# Side-chain replacements in a minibinder against MraZ

The target is the bacterial transcriptional regulator MraZ.

Target sequence: MYFRGRSHRSLDNKGRVMLPTAFRDILLSRSEGGNLVLTTYDRCVMGYPLPDWEEFEQKFHRLKNPSLKLRHFRRLVIGGAEEIVVDKQGRIRIPADHVAYGGLQKDIVIVGQGSKFEIWDKTRFEDLMTLNFDDVADELTESGIDFPI

Starting binder: SLEEILEARQEALEDAIAAVMKKVDSILKAKGFSEEARDDVLYKVQFQFSPIEDAQEDETEALLAEYRRRQ

The two are predicted to dock like this:
């Protein structure tokens, strides 16, 4: 199963949010205890099942002579990665530096992205929805994706 | 020790909340609620417990800070 859909939720005063049940079920199917990794990229907080993250991390460490941009990416994304436990109530506590990076306020959106999910500040997410996508159909076609839009 | 007592108290609260959440979900399942509807109800119920948990955790931290200051 893949992470799908958007959930509008609120962070509590301790930076915790209950994950959607479907997302918790996916995490539990991938590892004992449903452990996951949160990290920071693209103005949001990203979440991966722990085994999926470990596989990516191993592949990344095999790269030789990484470019300057790839080294900076490593500092942000690999260096920002934190293993997270889902609590007995199905919540995760988002690290304070991840909250700051994502600009997370009280209202957030949890967005399924297939093999991962994202946690967005609601206002930032709504701003993304105002972007112009007129050229996306051409880009999809050039990538070999026949998506009827 | 004070630390052990306060930790046990916090764990008992967390266990009680988790048990309530399990019972609520079981009731909703028996009534035929969809996963999405149950998920929404569970989120809302759980969110009402967060201030109670925070208050107990804050009291624990304050008690431990006072104890350590006197050591």
């Amino acid at each position: 199963m893949y992470f799908r859909g958007r959930s509008h939720r609120s962070l509590d005063n301790k930076g915790r949010v209950m994950l959607p049940t479907a997302f918790r079920d996916i995490l539990l199917s991938r590892s004992e205890g449903g452990n996951l990794v949160l990290t920071t990229y693209d103005r949001c907080v990203m979440g991966y099942p722990l085994p999926d993250w470990e596989e990516f991390e191993q592949k990344f460490h095999r790269l030789k002579n990484p470019s300057l941009k790839l080294r900076h990416f490593r500092r942000l994304v690999i260096g920002g990665a934190e293993e997270i436990v889902v609590d007995k109530q199905g919540r995760i506590r988002i690290p304070a530096d991840h909250v700051a990076y994502g600009g997370l306020q009280k209202d957030i959106v949890i967005v399924g992205q297939g093999s991962k999910f994202e946690i967005w500040d609601k206002t930032r997410f709504e701003d993304l929805m105002t972007l112009n996508f007129d050229d996306v159909a051409d880009e999809l076609t050039e990538s070999g994706i026949d998506f009827p839009i | 020790s004070l630390e052990e007592i306060l930790e046990a108290r916090q764990e008992a609260l967390e266990d009680a909340i988790a048990a309530v959440m399990k019972k609520v979900d079981s009731i909703l399942k028996a009534k035929g609620f969809s996963e999405e509807a149950r998920d929404d109800v569970l989120y809302k119920v759980q969110f009402q417990f967060s201030p109670i948990e925070d208050a107990q955790e804050d009291e624990t931290e304050a008690l431990l800070a006072e104890y350590r200051r006197r050591q």

All structures and binding effects here are computed, and only experiments could confirm them.

## Round 1: D39W

The binder's D39, on helix 2, forms a salt bridge with target R9, rests against P20 and T21, and hydrogen-bonds to T21, including its backbone. The prediction is that D39W greatly weakens binding. No reliable bound arrangement emerges, probably because tryptophan is bulky and cannot reproduce the carboxylate's polar bonds.

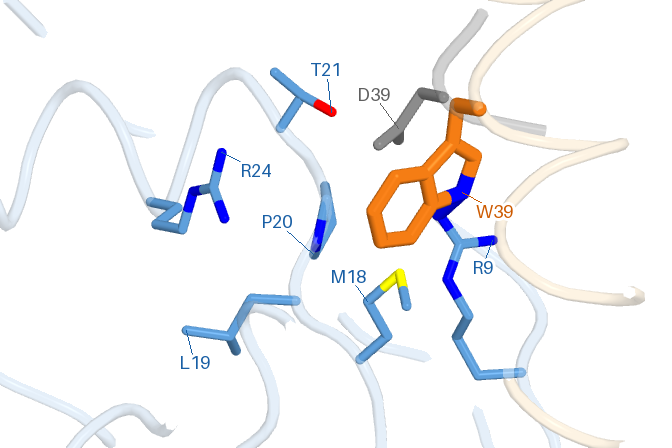
D39W near target R9, P20 and T21, with the old side chain gray, the new one orange and target residues blue. Only one of the repeated predictions is pictured each time, with dashes for its possible hydrogen bonds; the text goes by what most predictions agree on, which may be fewer bonds.

## Round 2: Q46G and S50E

On helix 2, Q46 lies against target M18, Q89 and R91 and hydrogen-bonds to Q89, while S50 hydrogen-bonds to target D12 and R91. Modeling suggests that, with both replacements, the binder loses much of its affinity. Its placement becomes uncertain. Glycine removes a side chain and can destabilize a helix, while glutamate may repel D12; either could be responsible.

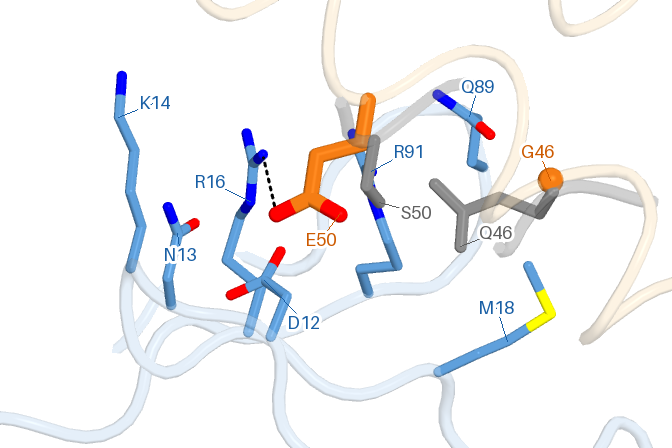
Q46G and S50E near target D12, M18, Q89 and R91.

## Round 3: L42Q and D58A

The binder's L42 grazes target M18, and D58, farther along helix 2, pairs with target K14. Together, L42Q and D58A are a predicted setback. Q42 settles against M18, but A58 makes no lasting contact, and binder F47 and S50 lose touch with target D12. The missing salt bridge is a plausible cause, though the pair cannot be separated.

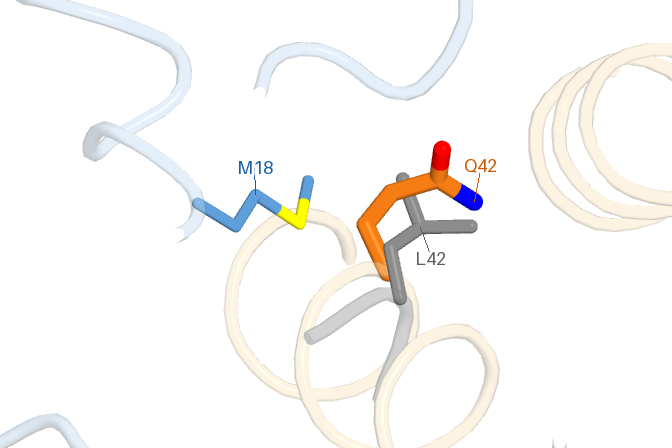
L42Q beside target M18.

## Round 4: L42A

This replacement shortens the same leucine at the edge of target M18. Carrying L42A, the binder is expected to bind about as well as the current lead, still the starting design. Alanine also just brushes M18, suggesting that leucine's bulk adds little here.

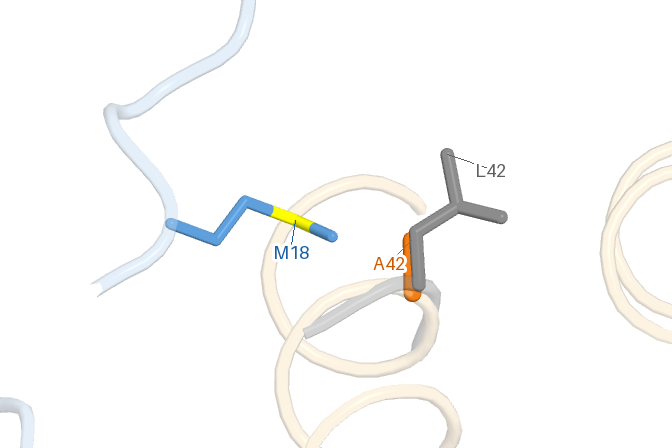
L42A beside target M18.

## Round 5: A18Y

On helix 1, the binder's A18 sits against target K88. The prediction is that A18Y leaves binding essentially unchanged, so the lead stays. Tyrosine only skims K88, so the ring apparently fits without finding useful surface to cover.

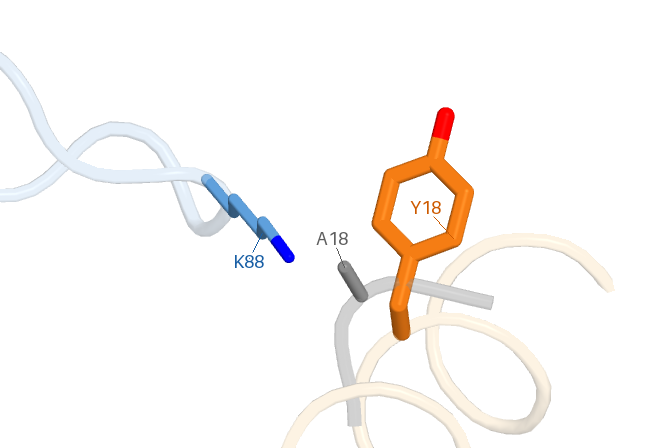
A18Y beside target K88.

## Round 6: Y43R

The binder's Y43, on helix 2, covers target R9 and M18 and hydrogen-bonds to the backbone of S10. Modeling suggests that, upon Y43R, the binder retains its affinity, and the lead is unchanged. Arginine still lies against R9 and M18, but gives up the hydrogen bond and brings positive charge near R9. New contacts elsewhere, including binder M21 against target M18 and Q89, may compensate.

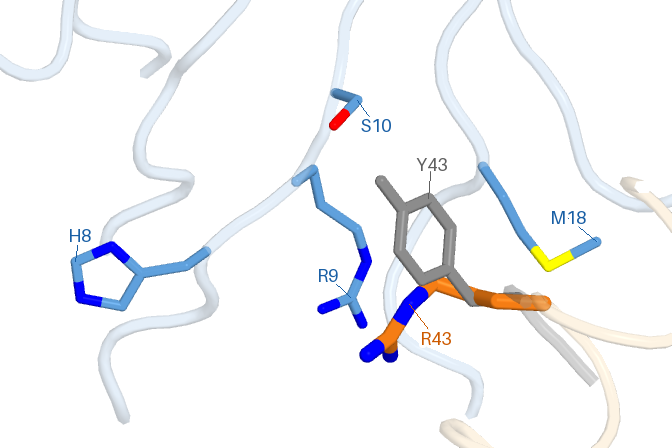
Y43R near target R9, S10 and M18.

## Round 7: D39E

This replacement lengthens the acid that engages target R9, P20 and T21. Introduced into this binder, D39E is predicted to be neutral and is not kept. Glutamate preserves the salt bridge, the packing and the bond to T21's backbone, though not the other bond to T21. Keeping the carboxylate probably explains why it is tolerated where tryptophan is not.

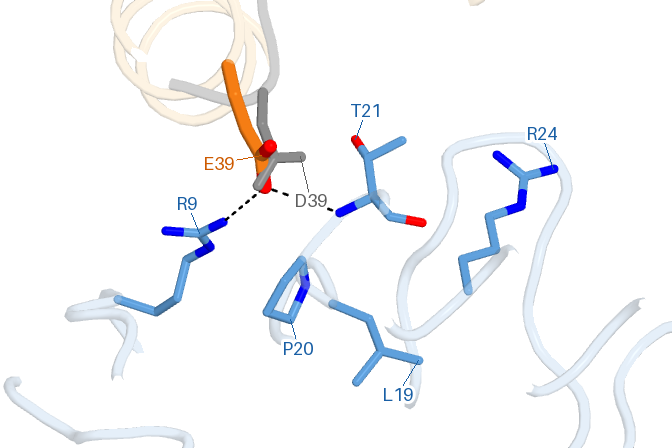
D39E near target R9, P20 and T21.

## Round 8: I17Q and A18N

These helix 1 neighbors meet a target loop, I17 at Q89 and A18 at K88. Carrying I17Q and A18N, the binder is expected to be weaker than the current lead. Q17 hardly reaches Q89, and N18 hydrogen-bonds to it, while binder Q46 and E53 lose their own bonds to Q89. The pair may trade away packing and disturb an existing polar network.

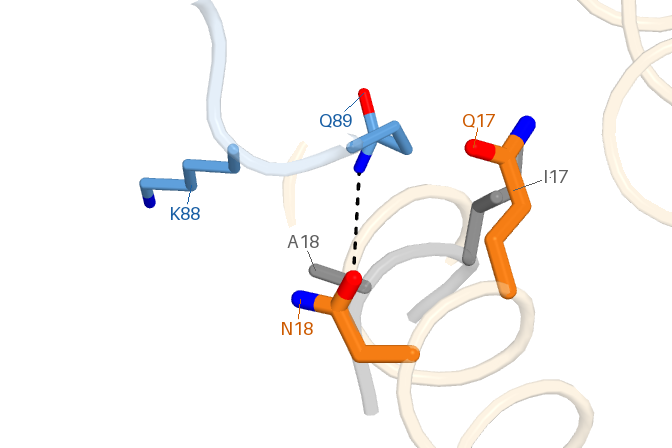
I17Q and A18N near target K88 and Q89.

## Round 9: E11D

The binder's E11, on helix 1, has no persistent contact with the target. The prediction is that E11D strengthens binding, and this variant becomes the current lead. Aspartate makes no lasting contact either, so the interface contacts do not explain the gain.

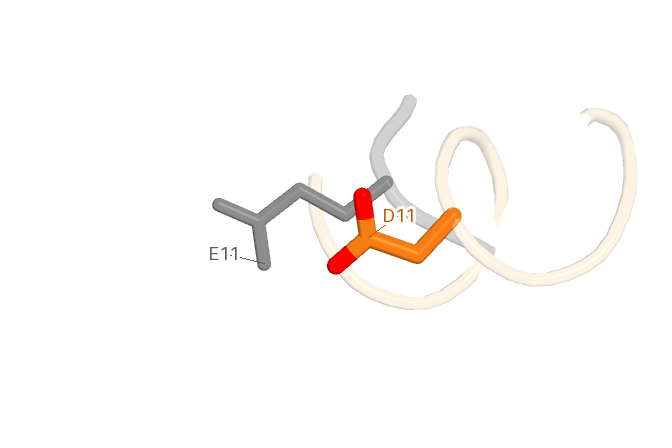
E11D, with no target residue close enough to be drawn.

## Round 10: Y43A and E53F

Binder Y43 touches target R9, S10 and M18, while E53, also on helix 2, hydrogen-bonds to target Q89 and pairs with R91. Modeling suggests that, upon Y43A and E53F, the binder loses affinity. A43 still touches R9 and M18, and F53 leans on R91, but their polar bonds are gone. Since Y43R loses the S10 bond without a net predicted cost, the missing acid at 53 or the smaller side chain at 43 seems a likelier cause.

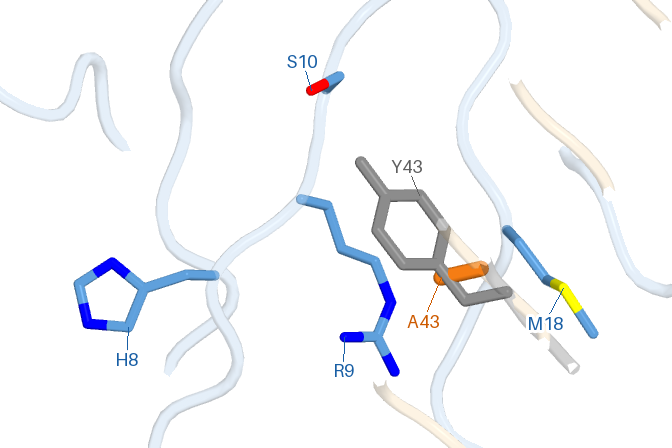
Y43A near target R9, S10 and M18.

## Round 11: D39R

This replacement reverses the charge of binder D39, the partner of target R9 and T21. D39R is predicted to be a major setback, and no dependable complex is found. Arginine would probably repel R9 and cannot accept a hydrogen bond from T21's backbone. Alongside the tryptophan and glutamate results, this points to a need for an acid.

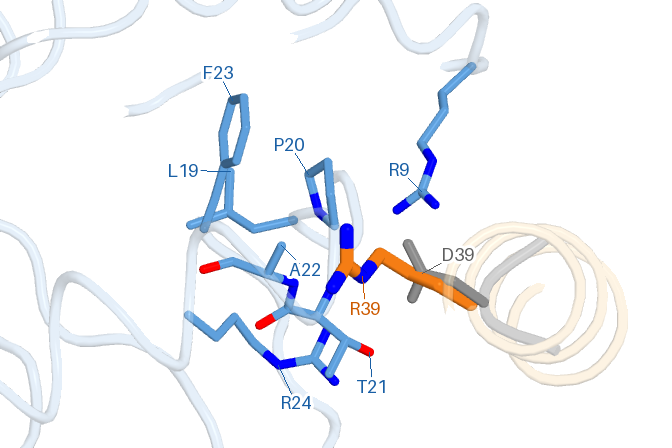
D39R laid onto the earlier design's pose, near target R9, P20 and T21.

## Round 12: D54N

On helix 2, D54 rests against target K14 and forms a salt bridge with R16. Carrying D54N, the binder is expected to be stronger, and it becomes the current lead. Asparagine keeps the K14 contact and hydrogen-bonds to R16, while binder E57 takes over the salt bridge and S50 loosens from target D12. Removing a negative charge near D12 may help, especially with R16 still paired.

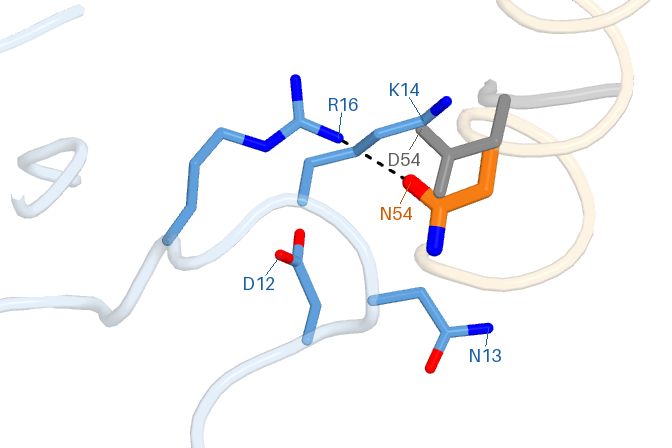
D54N near target D12, K14 and R16.

## Round 13: D15A

The binder's D15, on helix 1, forms a salt bridge with target K88. The prediction is that D15A weakens binding. Alanine has no stable contact with the target, and with nothing else replaced, the lost charge pair is the likely reason.

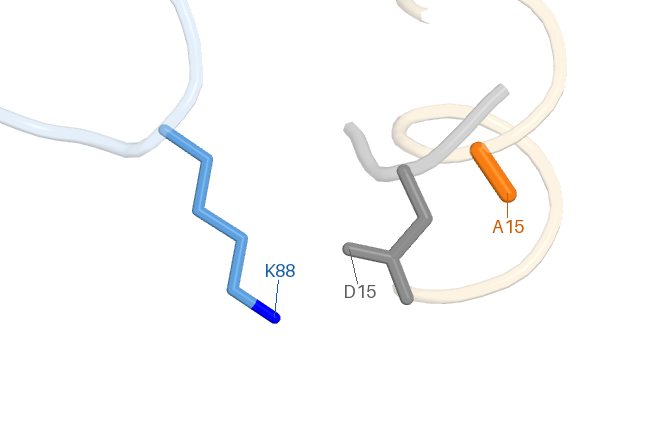
D15A beside target K88.

## Round 14: S50N

In the current lead, S50 only lightly contacts target D12 and R91. Modeling suggests that, upon S50N, the binder loses a great deal of affinity. Yet asparagine lies against D12 and hydrogen-bonds to R91. These contacts do not explain the loss, though a larger side chain may strain the fit here.

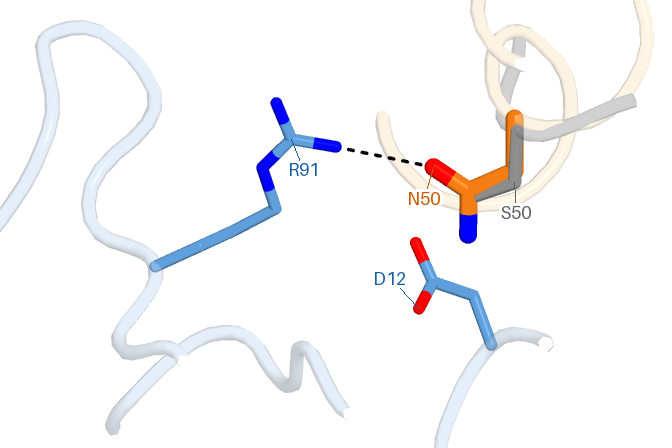
S50N near target D12 and R91.

## Round 15: E14S and E53D

On helix 1, E14 touches target K88 and hydrogen-bonds to its backbone, but lies near the like-charged D87. Binder E53 engages target Q89 and R91. Together, E14S and E53D are a predicted improvement, and both enter the current lead. S14 hydrogen-bonds to Q89, while D53 keeps the Q89 bond and the R91 salt bridge. Less repulsion from D87 or a better fit of the shorter acid could be responsible; neither replacement is tested alone.

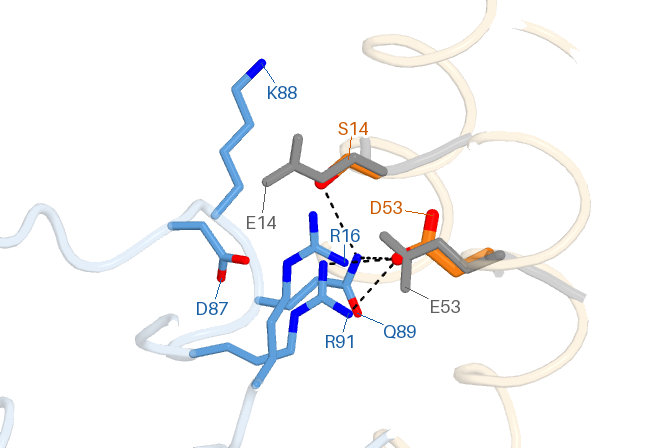
E14S and E53D near target D87, K88, Q89 and R91.

## Round 16: S50Y

Binder S50 again sits just within reach of target D12 and R91. Carrying S50Y, the binder is expected to be far weaker than the current lead. Tyrosine presses against D12, while binder F47 loses that contact and M21 loses target Q89. Every larger residue tried at 50 fares poorly, glutamate in a paired change, which suggests limited room.

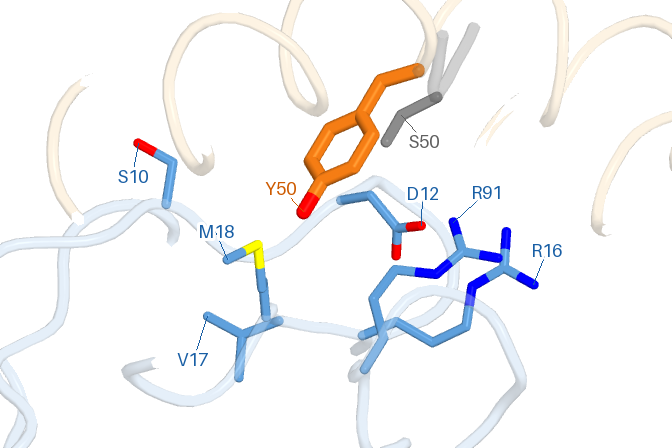
S50Y near target D12, R16 and R91.

## The final design

The best design carries E11D, E14S, E53D and D54N. It has a confidently modeled interface and is predicted to bind far better than the starting binder.

Final binder: SLEEILEARQDALSDAIAAVMKKVDSILKAKGFSEEARDDVLYKVQFQFSPIDNAQEDETEALLAEYRRRQ

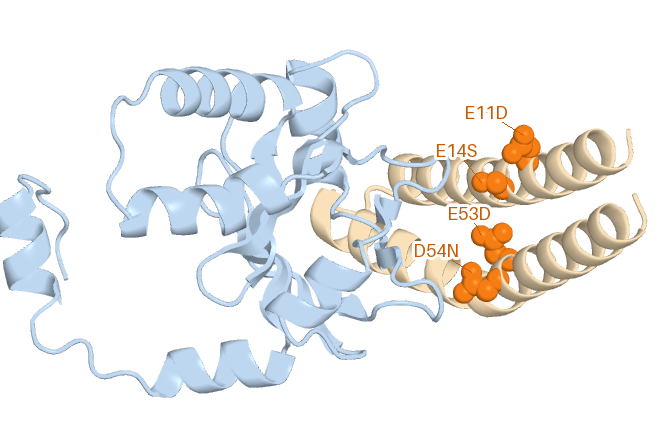
The final complex, with the target pale blue, the binder pale orange and side chains that differ from the start as orange spheres.

## What MraZ wants from a binder

The predictions favor acids facing the target's basic residues. The clearest cases are binder position 39, where aspartate or glutamate meets R9 and T21, and binder D15, opposite K88. Binder D53, E57 and D58 pair with target R91, R16 and K14, respectively, though their individual contributions are not isolated. Near the target's own acids, neutral polar residues appear useful: N54 bonds to target D12 and R16, and S14, adopted together with D53, removes a charge near target D87.

Packing comes from binder I17, A18 and M21 on helix 1 and Y43, Q46 and F47 on helix 2, mainly against the target's R9–D12 stretch, M18, K88 and Q89. There is latitude for tyrosine at 18, alanine at 42 and arginine at 43. Aspartate is favored at 11 for reasons the contacts leave open.

The predictions argue against an aromatic or positive residue at 39, removing the acid at 15, and enlarging the serine at 50, even when the larger side chain makes new contacts.